Design review of a minibinder against L-ectoine synthase

The target was bacterial L-ectoine synthase, the enzyme that makes the protective solute ectoine. The site consisted mostly of loops, with exposed prolines and valines bordered by charged residues. All structures and outcomes here were computed, so every effect on binding is a prediction.

Target sequence: MSASEKRYAVADFAEIVPVPCPCGMSRRAFLAESEGRASFHVVEIRKDARKHYHRSHMEIYYVLEGAGTLEADNETIPLSPGKSVLIKEFCRHRAVGNLKIVNVSIPSFDPEDEWFD

Starting binder, 94 residues: LERLRRRAEGHEEDARMYAEWILDVLELAESSRAFRYLAIEMPFSEALIRKQRRILDEIEGSVDREVVRELRRELRSLERRVRAYRREEERRRR

Predicted complex (target, then binder):
Amino acid sequence: MSASEKRYAVADFAEIVPVPCPCGMSRRAFLAESEGRASFHVVEIRKDARKHYHRSHMEIYYVLEGAGTLEADNETIPLSPGKSVLIKEFCRHRAVGNLKIVNVSIPSFDPEDEWFD
Amino acid sequence: LERLRRRAEGHEEDARMYAEWILDVLELAESSRAFRYLAIEMPFSEALIRKQRRILDEIEGSVDREVVRELRRELRSLERRVRAYRREEERRRR
């Protein structure tokens, strides 16, 4: 049995390798440690990614820094530090602006679960 | 990679952005530290490469065909490098 038998896990995001994503850059944790139940992402949004949706997970955004908007279906929602948005399955969404966010994926992030109209 | 990036600049905004995403990941993999992360520490790296190959299929009509062909080649090479590195690391631990 590995050290992961502890009833908690710790991630120091300063030590996580950032990986490019269509929206900019993402650091990710807890995919394995949560047993697929959730993953925690810190995303720096630098590009206006194409509006997209997911079939099998929800996302929770929490804005850390910056300003912009979230296009969600037919609505435009202002984003500023402290704002949070729950994005359910099939919701077409797109973040616009220079933003740093937490994005929690429930269940854990799957790169192949990203779809376009 | 610089030649590919330059050739991608002249295409539709969405297609260019996704081609640039693929190039960014390929460039990340040129660093030994980041390559080791992709090969060993990142549990979804193969799913990410697979997604990028599908994206290439989706943007093929919107991006220079030669750019698409070269990006496909580079992604296959990255996949082989990741698998070879994993095999070598497994041998060292034995």

Each mutant was built on the template, meaning the best design at that point. Target residues are labelled as such, and all others belong to the binder. Mutations came in pairs, so their individual effects could only be inferred.

The first mutant combined M17Q and Y18I in helix 2. M17 had touched target K47, D48 and A49, and Y18 target P22, R50 and F116. Predicted affinity decreased sharply. Q17 hydrogen-bonded to the backbone of target D48, but I18 made no stable contact, suggesting that a short branched side chain could not match the ring's reach.

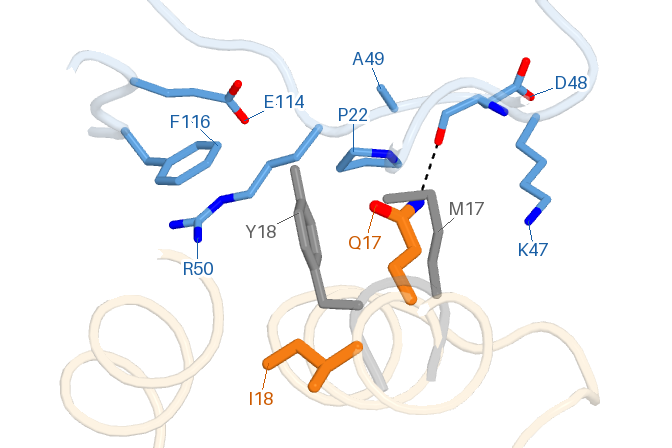
M17Q and Y18I near target P22, D48, R50 and F116, with old side chains gray, new ones orange and target residues blue. In every panel, a dashed line is a polar contact in that particular model; the text goes by what most predictions agree on, which may be fewer bonds.

W21Y was paired with K51R. W21 had covered target P20, C21 and P22 and hydrogen-bonded to the P20 backbone, while K51, in helix 4, lay against target P111, E112 and E114. A large decrease in predicted affinity followed. Y21 kept the packing without the hydrogen bond, and R51 formed a salt bridge with target E114 but approached the like-charged target R28. Either change could have been costly.

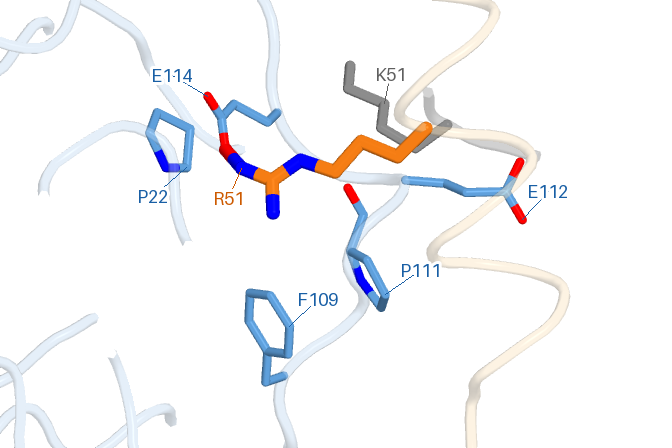
K51R beside target P22, P111, E112 and E114.

In helix 3, R33Y and Y37V replaced an arginine that grazed target E15 and V17 and a tyrosine resting on target V17 and V19. Predicted affinity decreased greatly. Both new residues met target V17, but V37 fell short of target V19, probably leaving that nonpolar surface less covered.

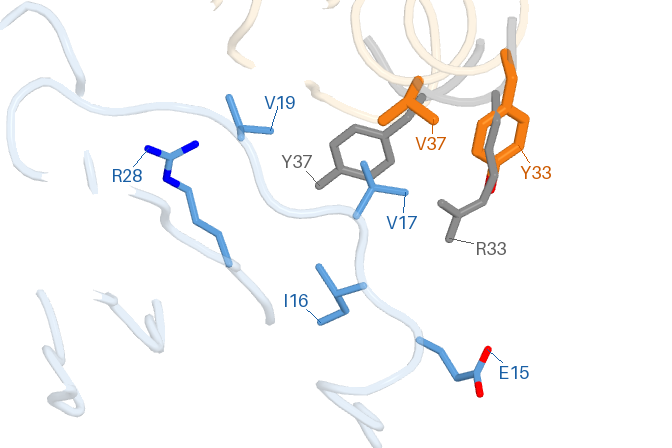
R33Y and Y37V with target E15, V17 and V19.

W21M and L28W changed the tryptophan over target P20 to P22 and a helix 2 leucine touching target V19 and P20. The pair decreased predicted affinity substantially. W28 added a hydrogen bond to the backbone of target P18, but M21 touched only target P22. Losing the broad ring and hydrogen bond at position 21 likely outweighed any gain.

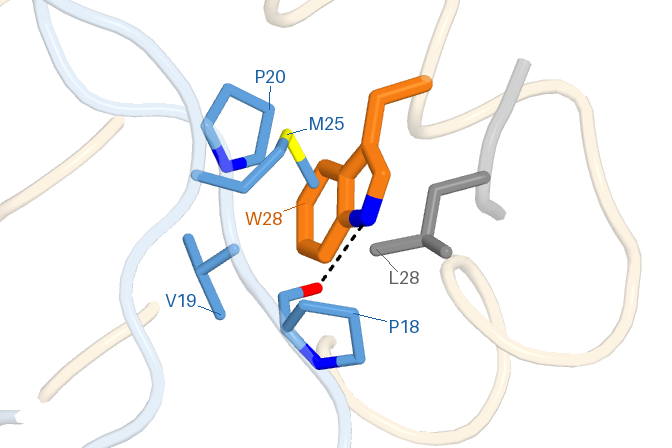
L28W beside target P18, V19 and P20.

D14F and D24Q removed two acids from helix 2. D14 had touched target R50, and D24 had rested on target P20 while pairing with target K47. Predicted affinity decreased steeply. The new residues still met target R50 and P20, but the salt bridge was gone, suggesting that this basic edge preferred negative charge.

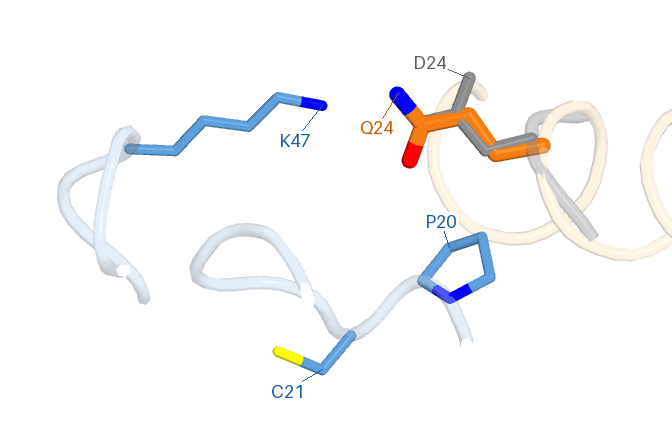
D24Q near target P20, C21 and K47.

L28W was next combined with Q52M, replacing the leucine on target V19 and P20 and a glutamine with no stable target contact. Predicted affinity increased, and this mutant became the template. W28 spread across target V17 to P20 and hydrogen-bonded to the P18 backbone, while M52 stayed off the target. With W21 retained, the added ring was the likelier contributor, although it was never tested alone.

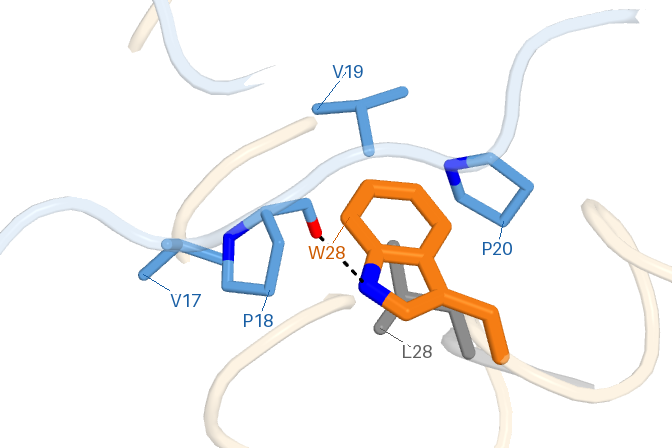
L28W with target V17, P18, V19 and P20.

D24P and I55F altered the aspartate at target P20 and K47 and an isoleucine against target F116. Predicted affinity decreased heavily, and the binder could not be placed reliably. Proline removed the charge and may also have distorted helix 2, while the role of F55 remained unclear.

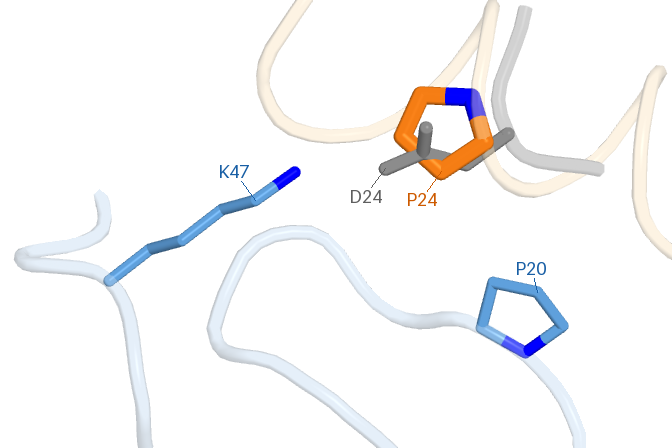
D24P laid onto the template's pose, near target P20 and K47.

H11F and E58D involved a loop histidine without lasting target contact and a helix 4 glutamate that only brushed target F116. An increase in predicted affinity made this the new template. Neither new residue engaged the target, so direct contacts did not explain the result. Elsewhere, M42 met target V19, P43 met target L31, and K51 hydrogen-bonded to the backbone of target P111, though other contacts lapsed.

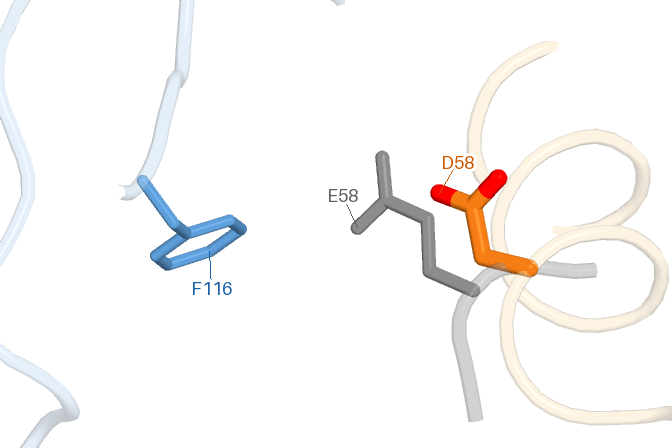
E58D and target F116.

E20R and W28Y replaced a glutamate at the fringe of target K47 and the tryptophan along target V17 to P20. Predicted affinity decreased markedly. R20 found no stable partner, while Y28 kept similar packing and the backbone hydrogen bond. M42 and P43 lost their contacts with target V19 and L31. The smaller ring, or positive charge near target K47, may have been responsible.

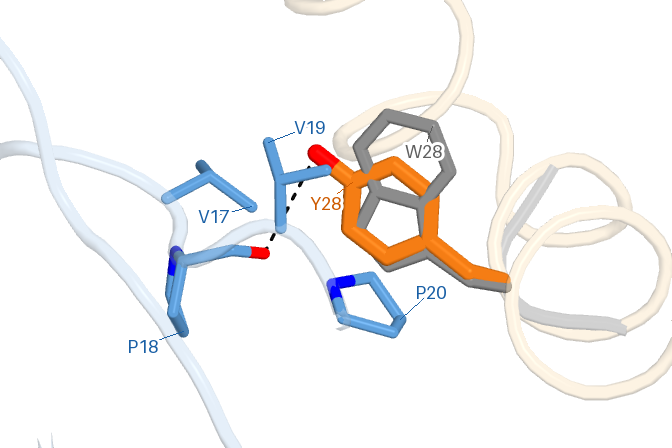
W28Y beside target V17, P18, V19 and P20.

D24N neutralized the partner of target K47, and A47V enlarged a helix 4 alanine lying against target P111 and E112. The result was a large decrease in predicted affinity, with no dependable bound model. Plausible causes were loss of the salt bridge and crowding by the branched valine.

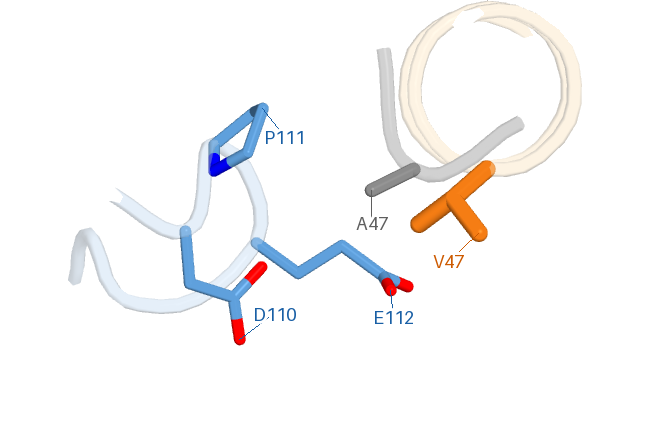
A47V overlaid on the template's pose, with target D110, P111 and E112.

V25F and I49L changed a valine on target P20 and an isoleucine without stable target contact. Predicted affinity decreased strongly. F25 met target V19 instead, and D24 also lost its hold on target P20. The ring was perhaps too bulky to let helix 2 sit closely over that proline.

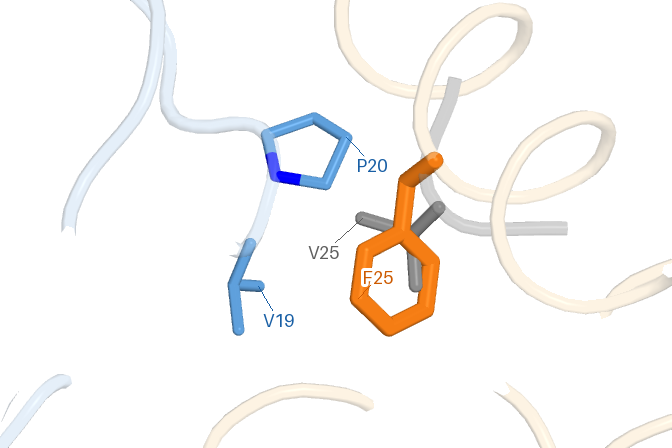
V25F near target V19 and P20.

F44D came with K51R. F44, in a loop, had nestled among target R28, L31, F109 and P111, and K51 had bonded to the backbone of target P111 and paired with target E114. Predicted affinity decreased drastically, and no trustworthy placement emerged. Burying an acid in a largely nonpolar patch was probably unfavorable, though R51 may have contributed.

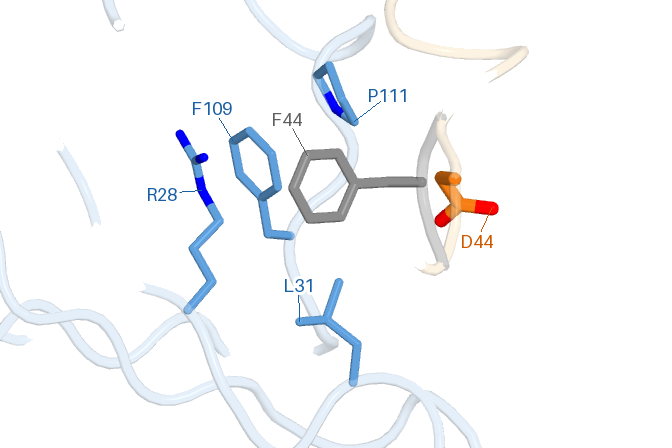
F44D laid onto the template's pose, among target R28, L31, F109 and P111.

R33N and F44Q replaced the arginine then resting on target V17 and that same phenylalanine. Predicted affinity was essentially unchanged, and the template was kept. N33 only skimmed target V17, while Q44 touched target L31 and P111 and hydrogen-bonded to the backbone of target F109. That bond may have compensated for the missing ring.

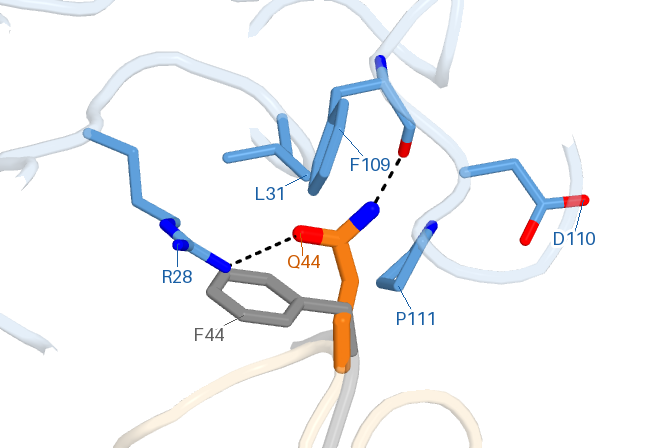
F44Q with target R28, L31, F109 and P111.

E20A and A47R shortened the glutamate bordering target K47 and lengthened the alanine on target P111 and E112. This greatly decreased predicted affinity. The binder shifted, neither new residue held a contact, and M17, D24 and M42 lost packing. Arginine may not have fitted the close approach that alanine allowed.

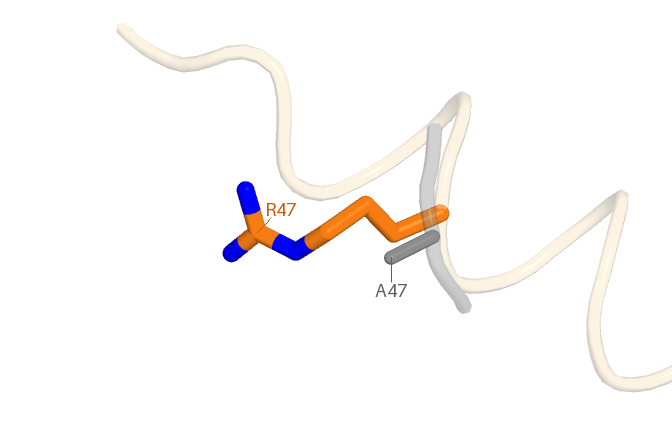
A47R with the old binder laid onto the new pose and no target residue near enough to draw.

A47N and K51V changed two helix 4 residues on target P111, which also met target E112 and E114 respectively. Predicted affinity decreased sharply, leaving the bound arrangement uncertain. Valine could not reproduce lysine's polar bonds, and asparagine may have crowded the target loop.

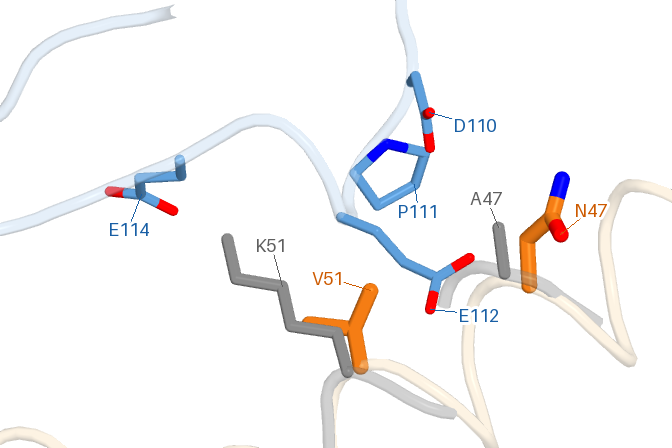
A47N and K51V overlaid on the template's pose, near target P111, E112 and E114.

W28Y and K51R together replaced the tryptophan along target V17 to P20 and the lysine linking target P111 and E114. The decrease in predicted affinity was large. Y28 still bonded to the backbone of target P18, and R51 kept the salt bridge, but R51 lost target P111 and P43 lost target L31. Preserving the side-chain class was apparently not enough to preserve the fit.

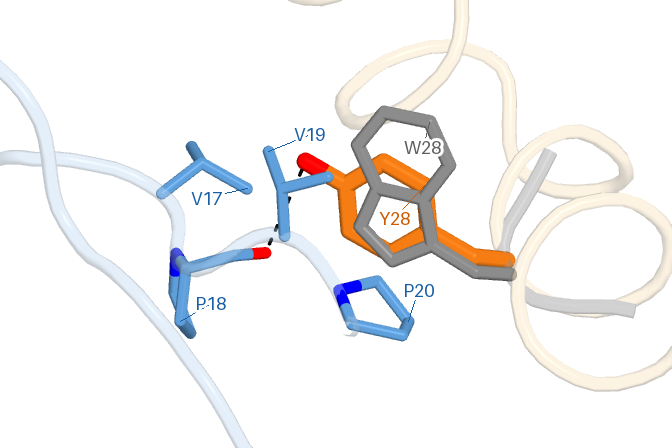
W28Y along target V17 to P20.

A34P and S45A altered a helix 3 alanine that grazed target V17 and a helix 4 serine with no lasting target contact. Predicted affinity increased, and both mutations entered the template. The contacts stayed the same and offered no explanation. Both positions lay near the beginnings of helices, so an effect on the binder's own shape was possible.

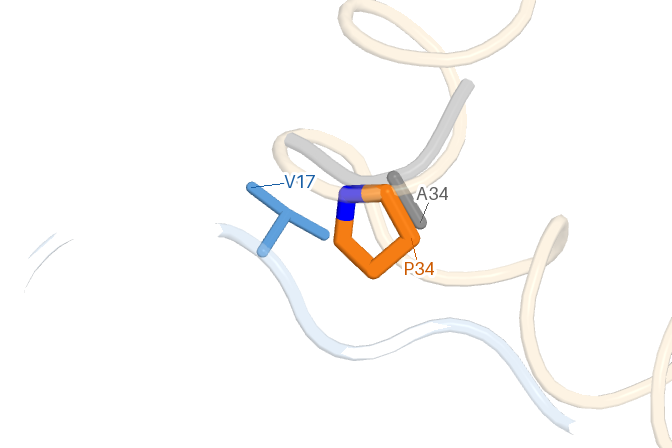
A34P beside target V17.

K51R and R54P replaced the lysine at target P111 and E114 and an arginine lightly touching target E112, E114 and W115. Predicted affinity decreased. R51 lost the salt bridge and bonded to the backbone of target E114 instead of P111, while P54 made no stable contact. Proline within helix 4 may have added strain.

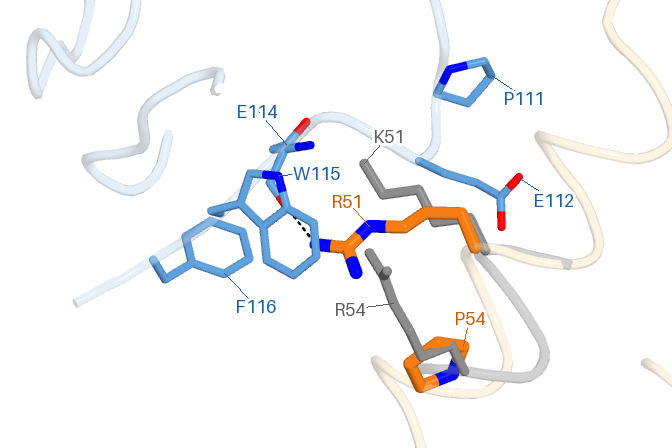
K51R and R54P near target P111, E112, E114 and W115.

M42I and A47R changed a loop methionine on target V19 and the alanine on target P111 and E112. This mutant showed decreased predicted affinity. I42 scarcely reached target V19, and R47 paired with target D110 but left target P111. D24 also lost its salt bridge to target K47, so the new ion pair seemingly did not repay the losses.

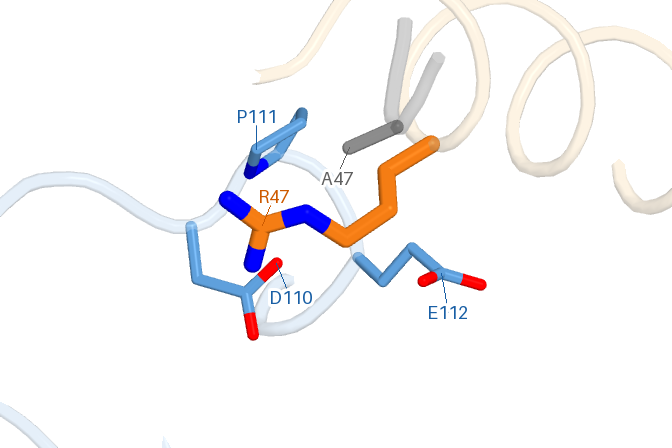
A47R with target D110, P111 and E112.

The best design overall carried H11F, L28W, A34P, S45A, Q52M and E58D. Its predicted affinity was greatly increased over the start, and its interface was modelled with confidence.

Final binder: LERLRRRAEGFEEDARMYAEWILDVLEWAESSRPFRYLAIEMPFAEALIRKMRRILDDIEGSVDREVVRELRRELRSLERRVRAYRREEERRRR

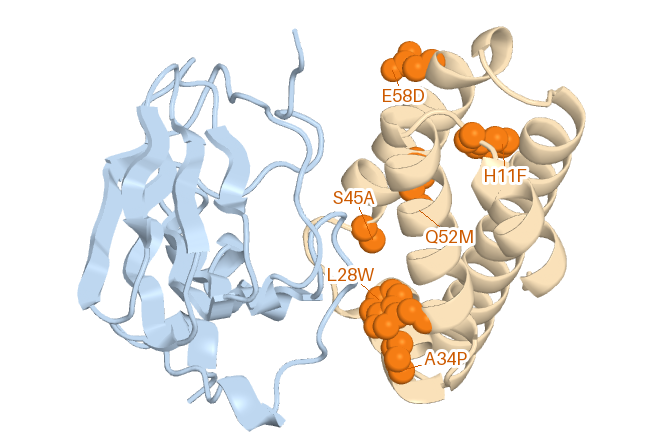
The whole final complex, with the target pale blue, the binder pale orange and side chains that differ from the start as orange spheres.

The predictions favored broad aromatic cover over target V17 to P22. W21 and W28 each combined packing with a hydrogen bond to the target backbone, supported by Y37, M42 and a compact V25, while Y18 reached target F116. Complementary charges surrounded this core: D14 faced target R50, E20 and D24 faced target K47, and binder R50 faced target E112. Around target P111, the preferred arrangement was a small alanine at 47, lysine at 51 and an uncharged residue at 44, either phenylalanine or apparently glutamine.

With the caution that every mutation had a partner, the predictions argued against shrinking the aromatics at 18, 21, 28 and 37, neutralizing D24, enlarging V25 or A47, placing an acid at 44, or exchanging K51 even for arginine. Proline was accommodated near the start of helix 3, but the models favored keeping it out of helices 2 and 4 where they faced the target.